User: The target is a PKD domain-containing protein from an Acidobacteriota bacterium, possibly just one domain of it, and the design is a 68-residue minibinder.

Target: MVLSATLAAAAGGQKTDKDAKDSDKRPQVRLKAQPVIAMAPARVVLTAELVGGANDFEEFYCPSVEWEWGDGTQSESSSDCAPYEPGKSEIKRRYTVEHVFRAGAYRVMFHLKRRDKSVGAASVNIQVRPGLRDGDNIR

Starting binder: SEFFEREMREVRRILRNLERRLRRAARRAEGNEAAAFEAEDLEEQIEQAIRVERQFMYLYDLAQAAQQ

Computed backbone of the complex, before any changes:
């Protein structure tokens, strides 16, 4: 009988490449601290930035934000947003916060979270040298 | 003065490590946006470390003057 199935089915394997394209649409999360090296006590400005990718990337739309400070504390915030609309909704690209560190070495983590899962993250290392008041008894 | 000398040595070690990392990132930066971003960030970190070294040098000089 006619092998019409070979015309449609045997060609099979036309699965889409959208997984590869999805990685190109995903913004990169970068985290920068100013300063990353300072004398104690240090007021540090942290800026997380979403770079590249699609401006309407759904997974990064209206997320919760978590800062793990590396000193045993953390901060979390969230906001209320309009429902996501493809091609119209815009992601927030810049998050800025300040934190005061004592002497020590810290790894600060920034998380974008959805439904209690981290969907994007970045880290930065901060080095704070002891000042005269941080328990050094050399005058 | 042992405190200031120790801290200045530590900052100089940090500077050497940052300069090494900058050289590696700079070699990769042409055509590599992530490496170029890293190199710019490392340049800023080096400036911050130099400021910290200067702060310790200033405090050291102050302490020396007070000893007369």
């Amino acid at each position: 009988m006619v092998l019409s199935a070979t015309l449609a089915a045997a060609a099979g394997g036309q699965k889409t490449d959208k997984d590869a394209k999805d990685s190109d649409k995903r913004p990169q999360v970068r985290l920068k601290a100013q300063p990353v090296i300072a004398m104690a006590p240090a007021r540090v400005v942290l800026t997380a930035e979403l770079v590249g990718g699609a401006n309407d990337f759904e997974e990064f739309y209206c997320p919760s934000v978590e800062w793990e400070w590396g000193d045993g504390t953390q901060s979390e915030s969230s906001s209320d947003c309009a429902p996501y609309e493809p091609g119209k909704s815009e992601i927030k690209r810049r998050y800025t916060v300040e934190h005061v560190f004592r002497a020590g070495a810290y790894r600060v983590m920034f998380h974008l979270k959805r439904r209690d899962k981290s969907v994007g993250a970045a880290s930065v290392n901060i080095q704070v040298r002891p000042g005269l008041r941080d328990g050094d008894n050399i005058r | 003065s042992e405190f200031f000398e120790r801290e200045m040595r530590e900052v100089r070690r940090i500077l050497r490590n940052l300069e090494r990392r900058l050289r590696r990132a700079a070699r990769r930066a042409e055509g590599n946006e992530a490496a170029a971003f890293e190199a710019e960030d490392l340049e800023e970190q080096i400036e911050q470390a130099i400021r910290v070294e200067r702060q310790f040098m200033y405090l050291y000089d102050l302490a020396q003057a007070a000893q007369q």

Where do they meet?

Expert: The site is mostly strand and loop. The binder's first helix lies by target Q127, R129, P130 and L132, while its second runs along target K32 and the largely nonpolar stretch from P35 to M39. All structures and binding effects here are computed, not measured. Each trial is compared with the parent, the best design up to that point.

User: What happens with E2->M, A49->D and L59->V?

Expert: E2, in the first helix, has no lasting contact. In the second, A49 rests against target I37 and L59 against target M39. The trio is predicted to be severely damaging, and the variant cannot be placed reliably. A carboxylate beside isoleucine is a plausible culprit, though the trial does not isolate it.

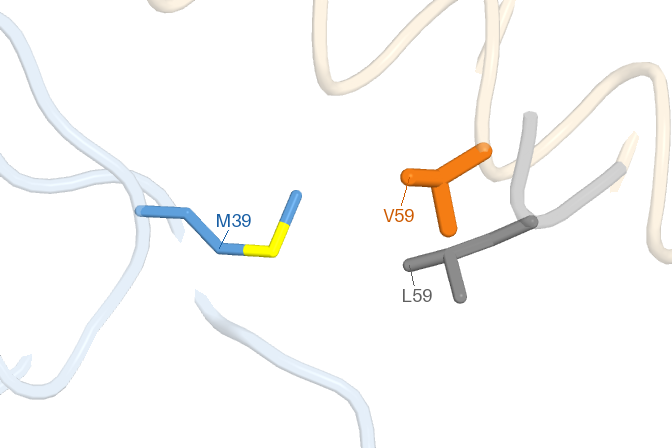
L59->V near target M39, with the variant overlaid on the parent's pose, the old side chain gray, the new one orange and target residues blue. Here and below, any dashes link polar atoms that lie close in one sampled model; the text follows the consensus of the predictions, so the two can differ.

User: And V11->K, I14->T and E33->D?

Expert: In the first helix, V11 grazes target R129 and I14 leans on target Q127; E33, in the second, makes no regular contact. The modelled interface deteriorates sharply. K11 brings a positive charge near R129, T14 only brushes target I37 and Q127, and binder F4, F56 and L59 lose packing. Repulsion and reduced nonpolar bulk may both contribute.

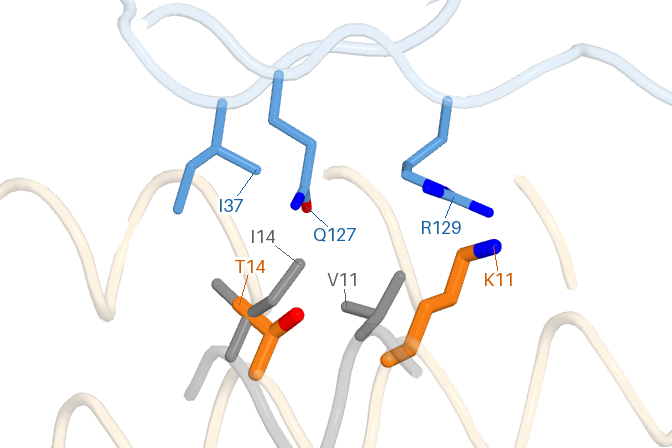
I14->T and V11->K with target I37, Q127 and R129.

User: How about F3->L, F4->L and E44->I?

Expert: Early in the first helix, F3 covers target P130, L132 and I138, and F4 touches L132. E44, in the second, forms a salt bridge with target K32. The variant is inferior by the score. L4 still meets L132, but L3 only skims target D136 and I138, and I44 trades the bridge for a faint contact with target Q34. Either loss could explain the decline.

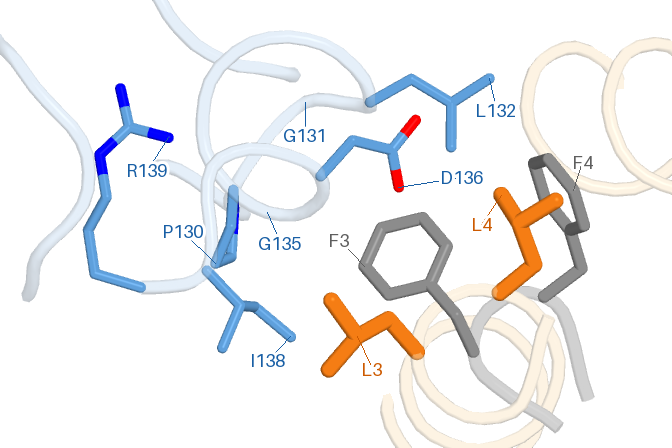
F3->L and F4->L with target residues including P130, L132 and I138.

User: What do E10->D, E33->Y and V52->I do?

Expert: E10, in the first helix, pairs with target R129, E33 is free, and V52, in the second, sits on target I37 and A38. The set is predicted to diminish binding greatly. D10 keeps the salt bridge, Y33 finds no partner and I52 keeps both neighbors, but binder L59 leaves target M39. The larger isoleucine may shift the helix, though these contacts don't settle it.

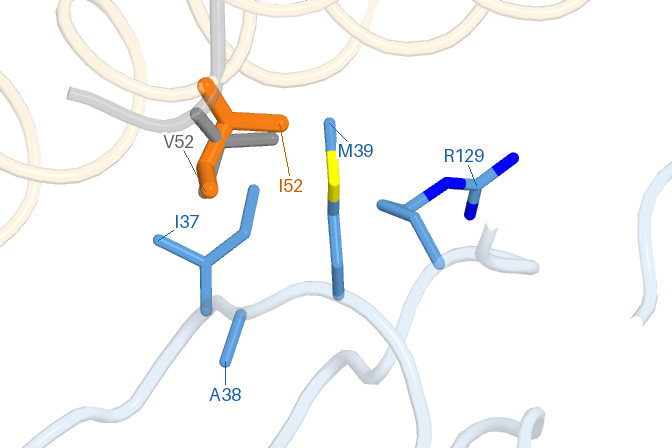
V52->I with target I37, A38, M39 and R129.

User: What about S1->I alone?

Expert: S1, at the binder's N-terminus, has no consistent contact with the target. The substitution is predicted to be strongly deleterious. I1 has none either, so the contacts offer no explanation.

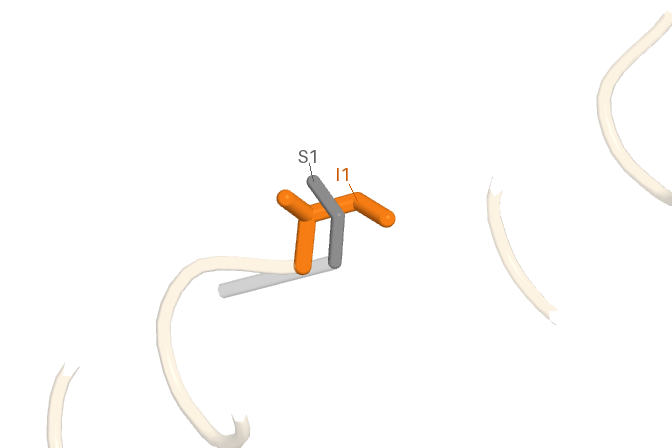
S1->I, with no target residue near enough to draw.

User: And Q48->E?

Expert: Q48, in the second helix, lies against target P35 and hydrogen-bonds to the backbone of target V36. The substitution is predicted to boost binding, and this variant becomes the parent. E48 keeps both interactions. A carboxylate may accept a backbone hydrogen bond more strongly than an amide of the same length.

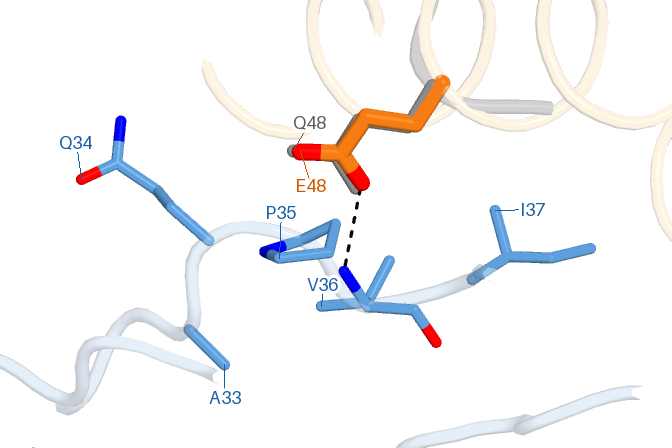
Q48->E beside target A33 through I37.

User: What comes of F3->M, E48->Y and F56->V?

Expert: F3 now touches target P130 and I138, E48 holds target P35 and V36, and F56, in the second helix, spans target M39 and R129. The variant is far inferior by the score. M3 moves to target L132, Y48 meets target Q34 and P35 without the hydrogen bond, and V56 scarcely reaches M39. The loss of that bond and the original rings probably adds up.

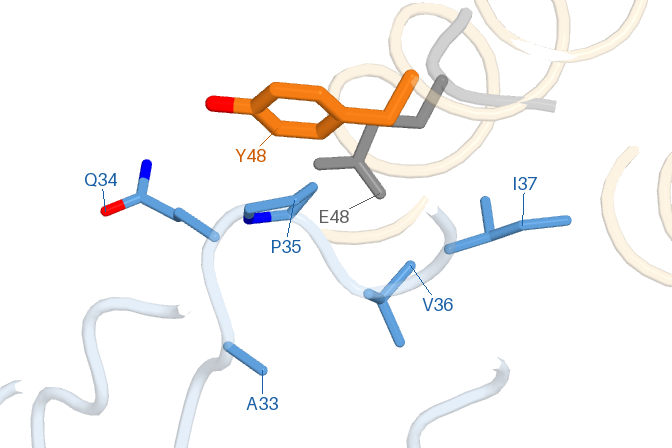
E48->Y beside target A33 through I37.

User: How does E7->I fare?

Expert: E7, in the first helix, forms a salt bridge with target R129 and lies against target P130. Replacing it is predicted to be highly damaging. No dependable binding mode emerges, likely because isoleucine offers the arginine neither charge nor a hydrogen bond.

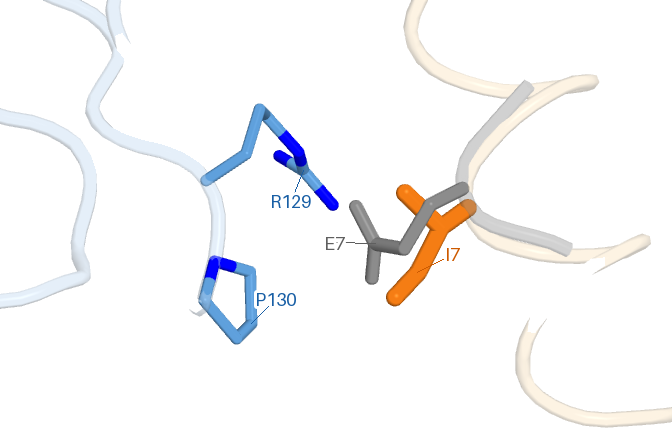
E7->I near target R129 and P130, with the variant overlaid on the parent's pose.

User: And F56->M?

Expert: The F56 ring rests on target M39 and R129. The modelled interface deteriorates. M56 reaches both residues, and binder E48 and V52 gain contacts, while binder I14 loses target I37. A flat ring may fit against methionine and arginine better than a flexible chain does.

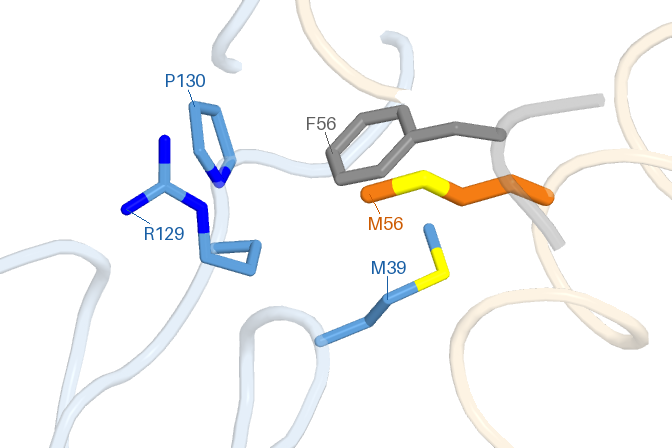
F56->M with target M39, R129 and P130.

User: What is the effect of D41->S?

Expert: D41, in the second helix, touches target K32. The substitution is predicted to diminish binding. S41 is out of contact, and binder I14 again leaves target I37, although binder E48 gains a hydrogen bond to that residue's backbone. Negative charge near the lysine probably helps even without a salt bridge.

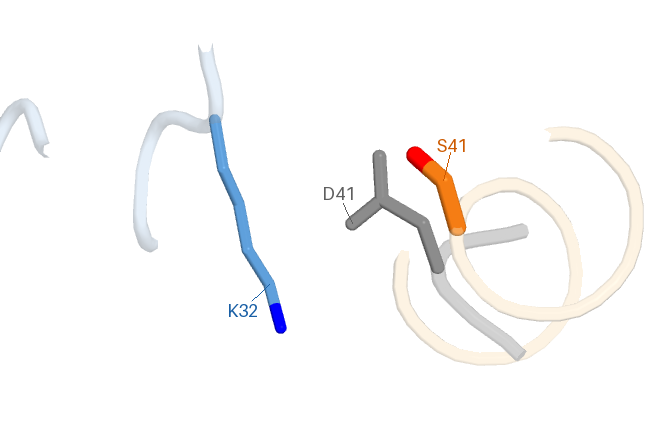
D41->S near target K32.

User: What about F3->I, E10->Q and Q55->V?

Expert: F3 contacts target P130 and I138, E10 only grazes target R129 in this parent, and Q55, in the second helix, meets target M39. Together they are predicted to be very deleterious. Q10 lies against R129 and V55 keeps M39, but I3 disengages. Losing the ring is a likely cause, and the lost charge may add to it.

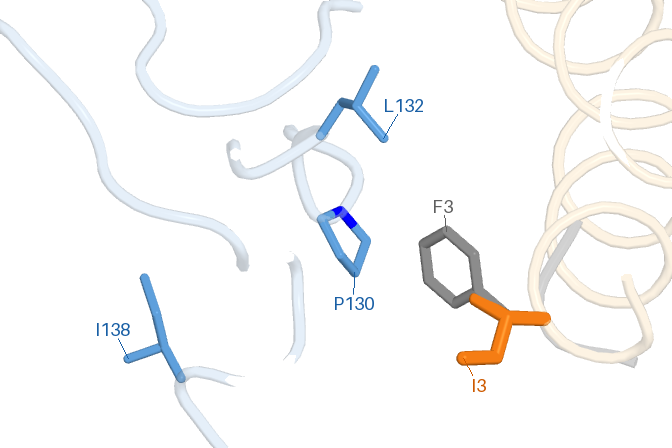
F3->I with target P130, L132 and I138.

User: And E7->Q, E33->N and A34->V?

Expert: E7 bridges to target R129 beside P130, while binder E33 and A34, in the second helix, brush target R30. The variant is inferior by the score. Q7 keeps P130 and hydrogen-bonds to R129, N33 loses touch, and V34 stays marginal. A neutral amide may only partly replace the charge pair, though the other substitutions blur the comparison.

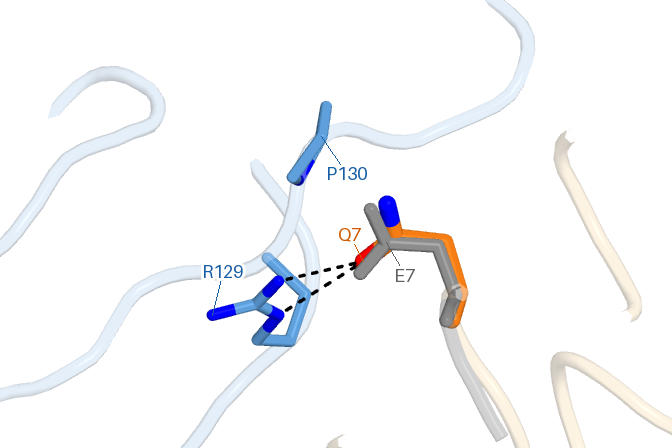
E7->Q with target R129 and P130.

User: What happens with F4->L, N17->S and E53->L?

Expert: F4 rests on target L132. N17, in the first helix, and E53, in the second, have no regular target partner. The combination is predicted to be advantageous, and all three substitutions pass into the new parent. L4 keeps L132, S17 and L53 remain unengaged, and binder F3 gains target G131 and L132. A smaller neighbor might let F3 settle, but F4->L also appeared in an inferior variant and is never isolated, so the credit stays shared.

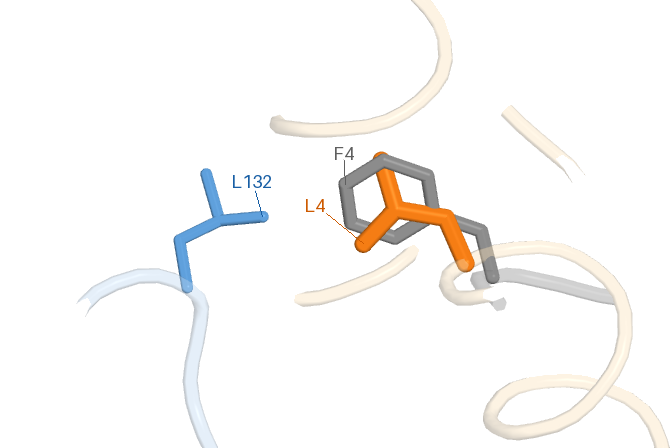
F4->L beside target L132.

User: How do F37->E, E44->N and L59->D fare?

Expert: All lie in the second helix: binder F37 contacts target R30, E44 pairs with target K32, and L59 touches target M39 and L132. They are predicted to diminish binding. E37 disengages, N44 just brushes target Q34, and D59 keeps only L132. Binder E33 also loses the salt bridge it makes with R30 in this parent, while binder I14 gains target Q127. Weaker charge pairing and less nonpolar cover probably share the blame.

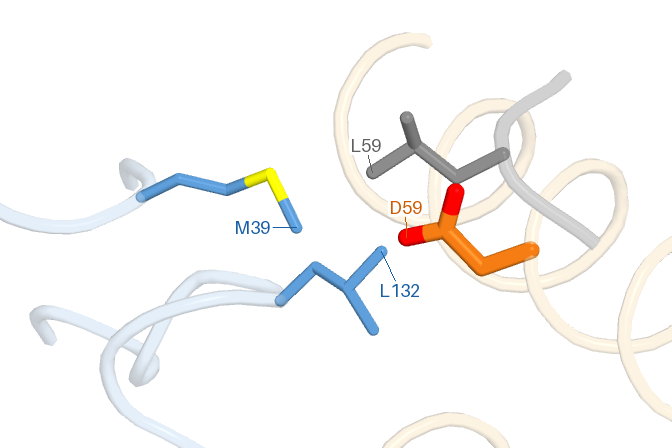
L59->D with target M39 and L132.

User: And A49->S?

Expert: The A49 methyl group sits against target I37. The modelled interface deteriorates markedly. S49 hardly meets I37, and binder E33 and F37 both lose target R30. As with aspartate earlier, a polar group seems ill suited to this nonpolar contact.

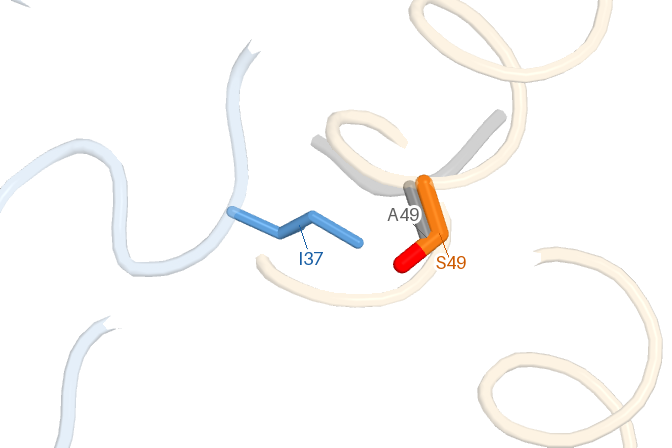
A49->S beside target I37.

User: What about D41->E, E44->H and E48->T?

Expert: D41 now only skims target K32, E44 bridges to it, and E48 touches target P35 and bonds to the V36 backbone. The set is predicted to be severely deleterious. E41 reaches K32, but H44 merely grazes target Q34, and T48 meets target P35 and I37 without the hydrogen bond. Binder E33 also loses its bridge to target R30. The added contacts apparently cannot make up for the polar ones lost.

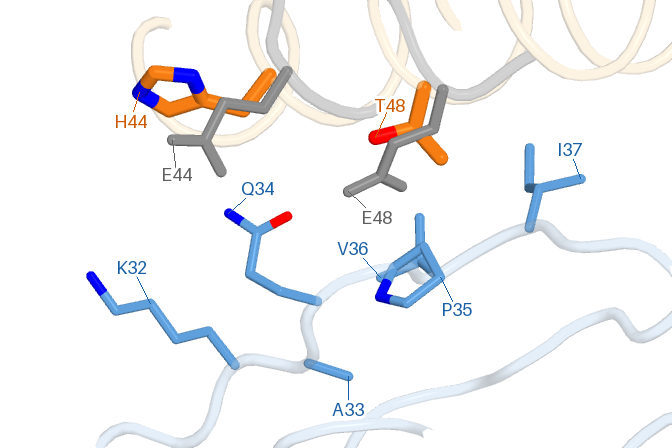
E48->T and E44->H beside target K32 through I37.

User: What does Q45->R do?

Expert: Q45, in the second helix, leans on target V36. The substitution is predicted to be damaging. R45 keeps V36 and binder E48 gains a backbone hydrogen bond, but binder I14 loses target I37, and binder E33 and F37 lose target R30. Positive charge may be unwelcome on a helix facing target R30 and K32.

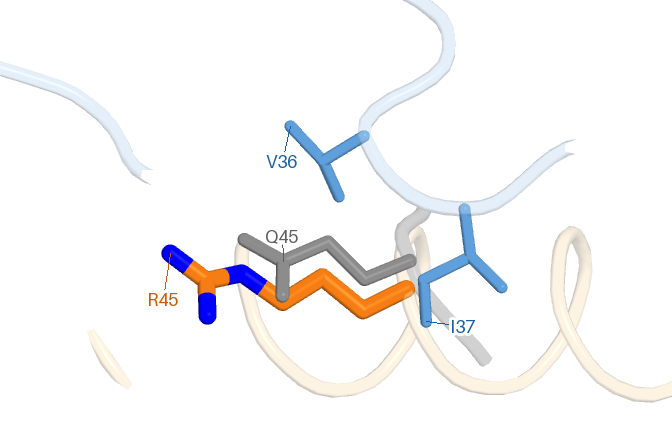
Q45->R with target V36 and I37.

User: And F56->Y?

Expert: F56 still spans target M39 and R129. The substitution is predicted to be neutral, so the parent stays. Y56 keeps both contacts and hydrogen-bonds to the target P130 backbone. Binder E48 and V52 gain contacts, while binder I14, E33 and F37 lose theirs. Keeping the ring probably preserves the fit, with gains and losses cancelling.

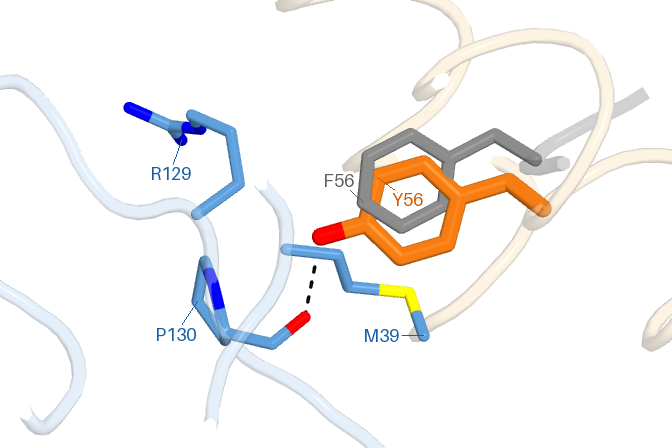
F56->Y with target M39, R129 and P130.

User: How about E33->Y, E48->V and Q55->L?

Expert: Binder E33 pairs with target R30, E48 holds target P35 and V36, and Q55 lightly touches target M39. The variant is far inferior by the score and has no reliable placement. Tyrosine cannot form the salt bridge, nor valine the side-chain hydrogen bond, and either loss could contribute.

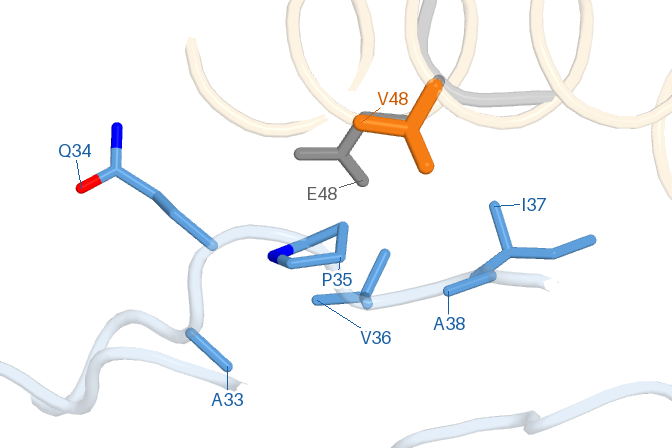
E48->V near target A33 through A38, with the variant overlaid on the parent's pose.

User: Which design is best overall?

Expert: The one carrying F4->L, N17->S, Q48->E and E53->L. It is far superior to the start by the score, and its interface is predicted with confidence.

Final binder: SEFLEREMREVRRILRSLERRLRRAARRAEGNEAAAFEAEDLEEQIEEAIRVLRQFMYLYDLAQAAQQ

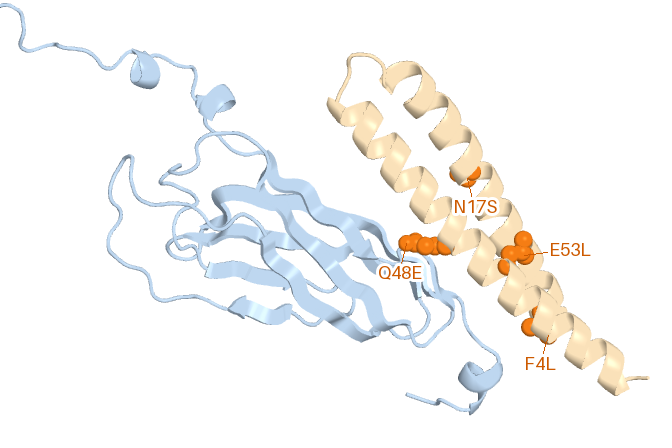
The final complex, with the target pale blue, the binder pale orange and side chains that differ from the start as orange spheres.

User: What does this target want from a binder?

Expert: The predictions favor acidic side chains around a nonpolar center. Single substitutions give the clearest evidence: binder E7 against target R129, E48 at the target V36 backbone, D41 near target K32, small nonpolar A49 against target I37, and phenylalanine or tyrosine at binder position 56 over target M39 and R129.

Less directly, the combined trials support binder F3 by target P130 to L132, E44 paired with target K32, and E33 and F37 at target R30. Binder L4, I14, V52 and L59 complete the nonpolar surface.

The predictions disfavor polar groups at binder position 49, removing the ring at 3 or 56, and replacing the glutamates at 7, 44 or 48. Positive charge at 11 or 45 also looks unfavorable, and S1->I shows that even a position with no apparent contact can carry a large predicted cost.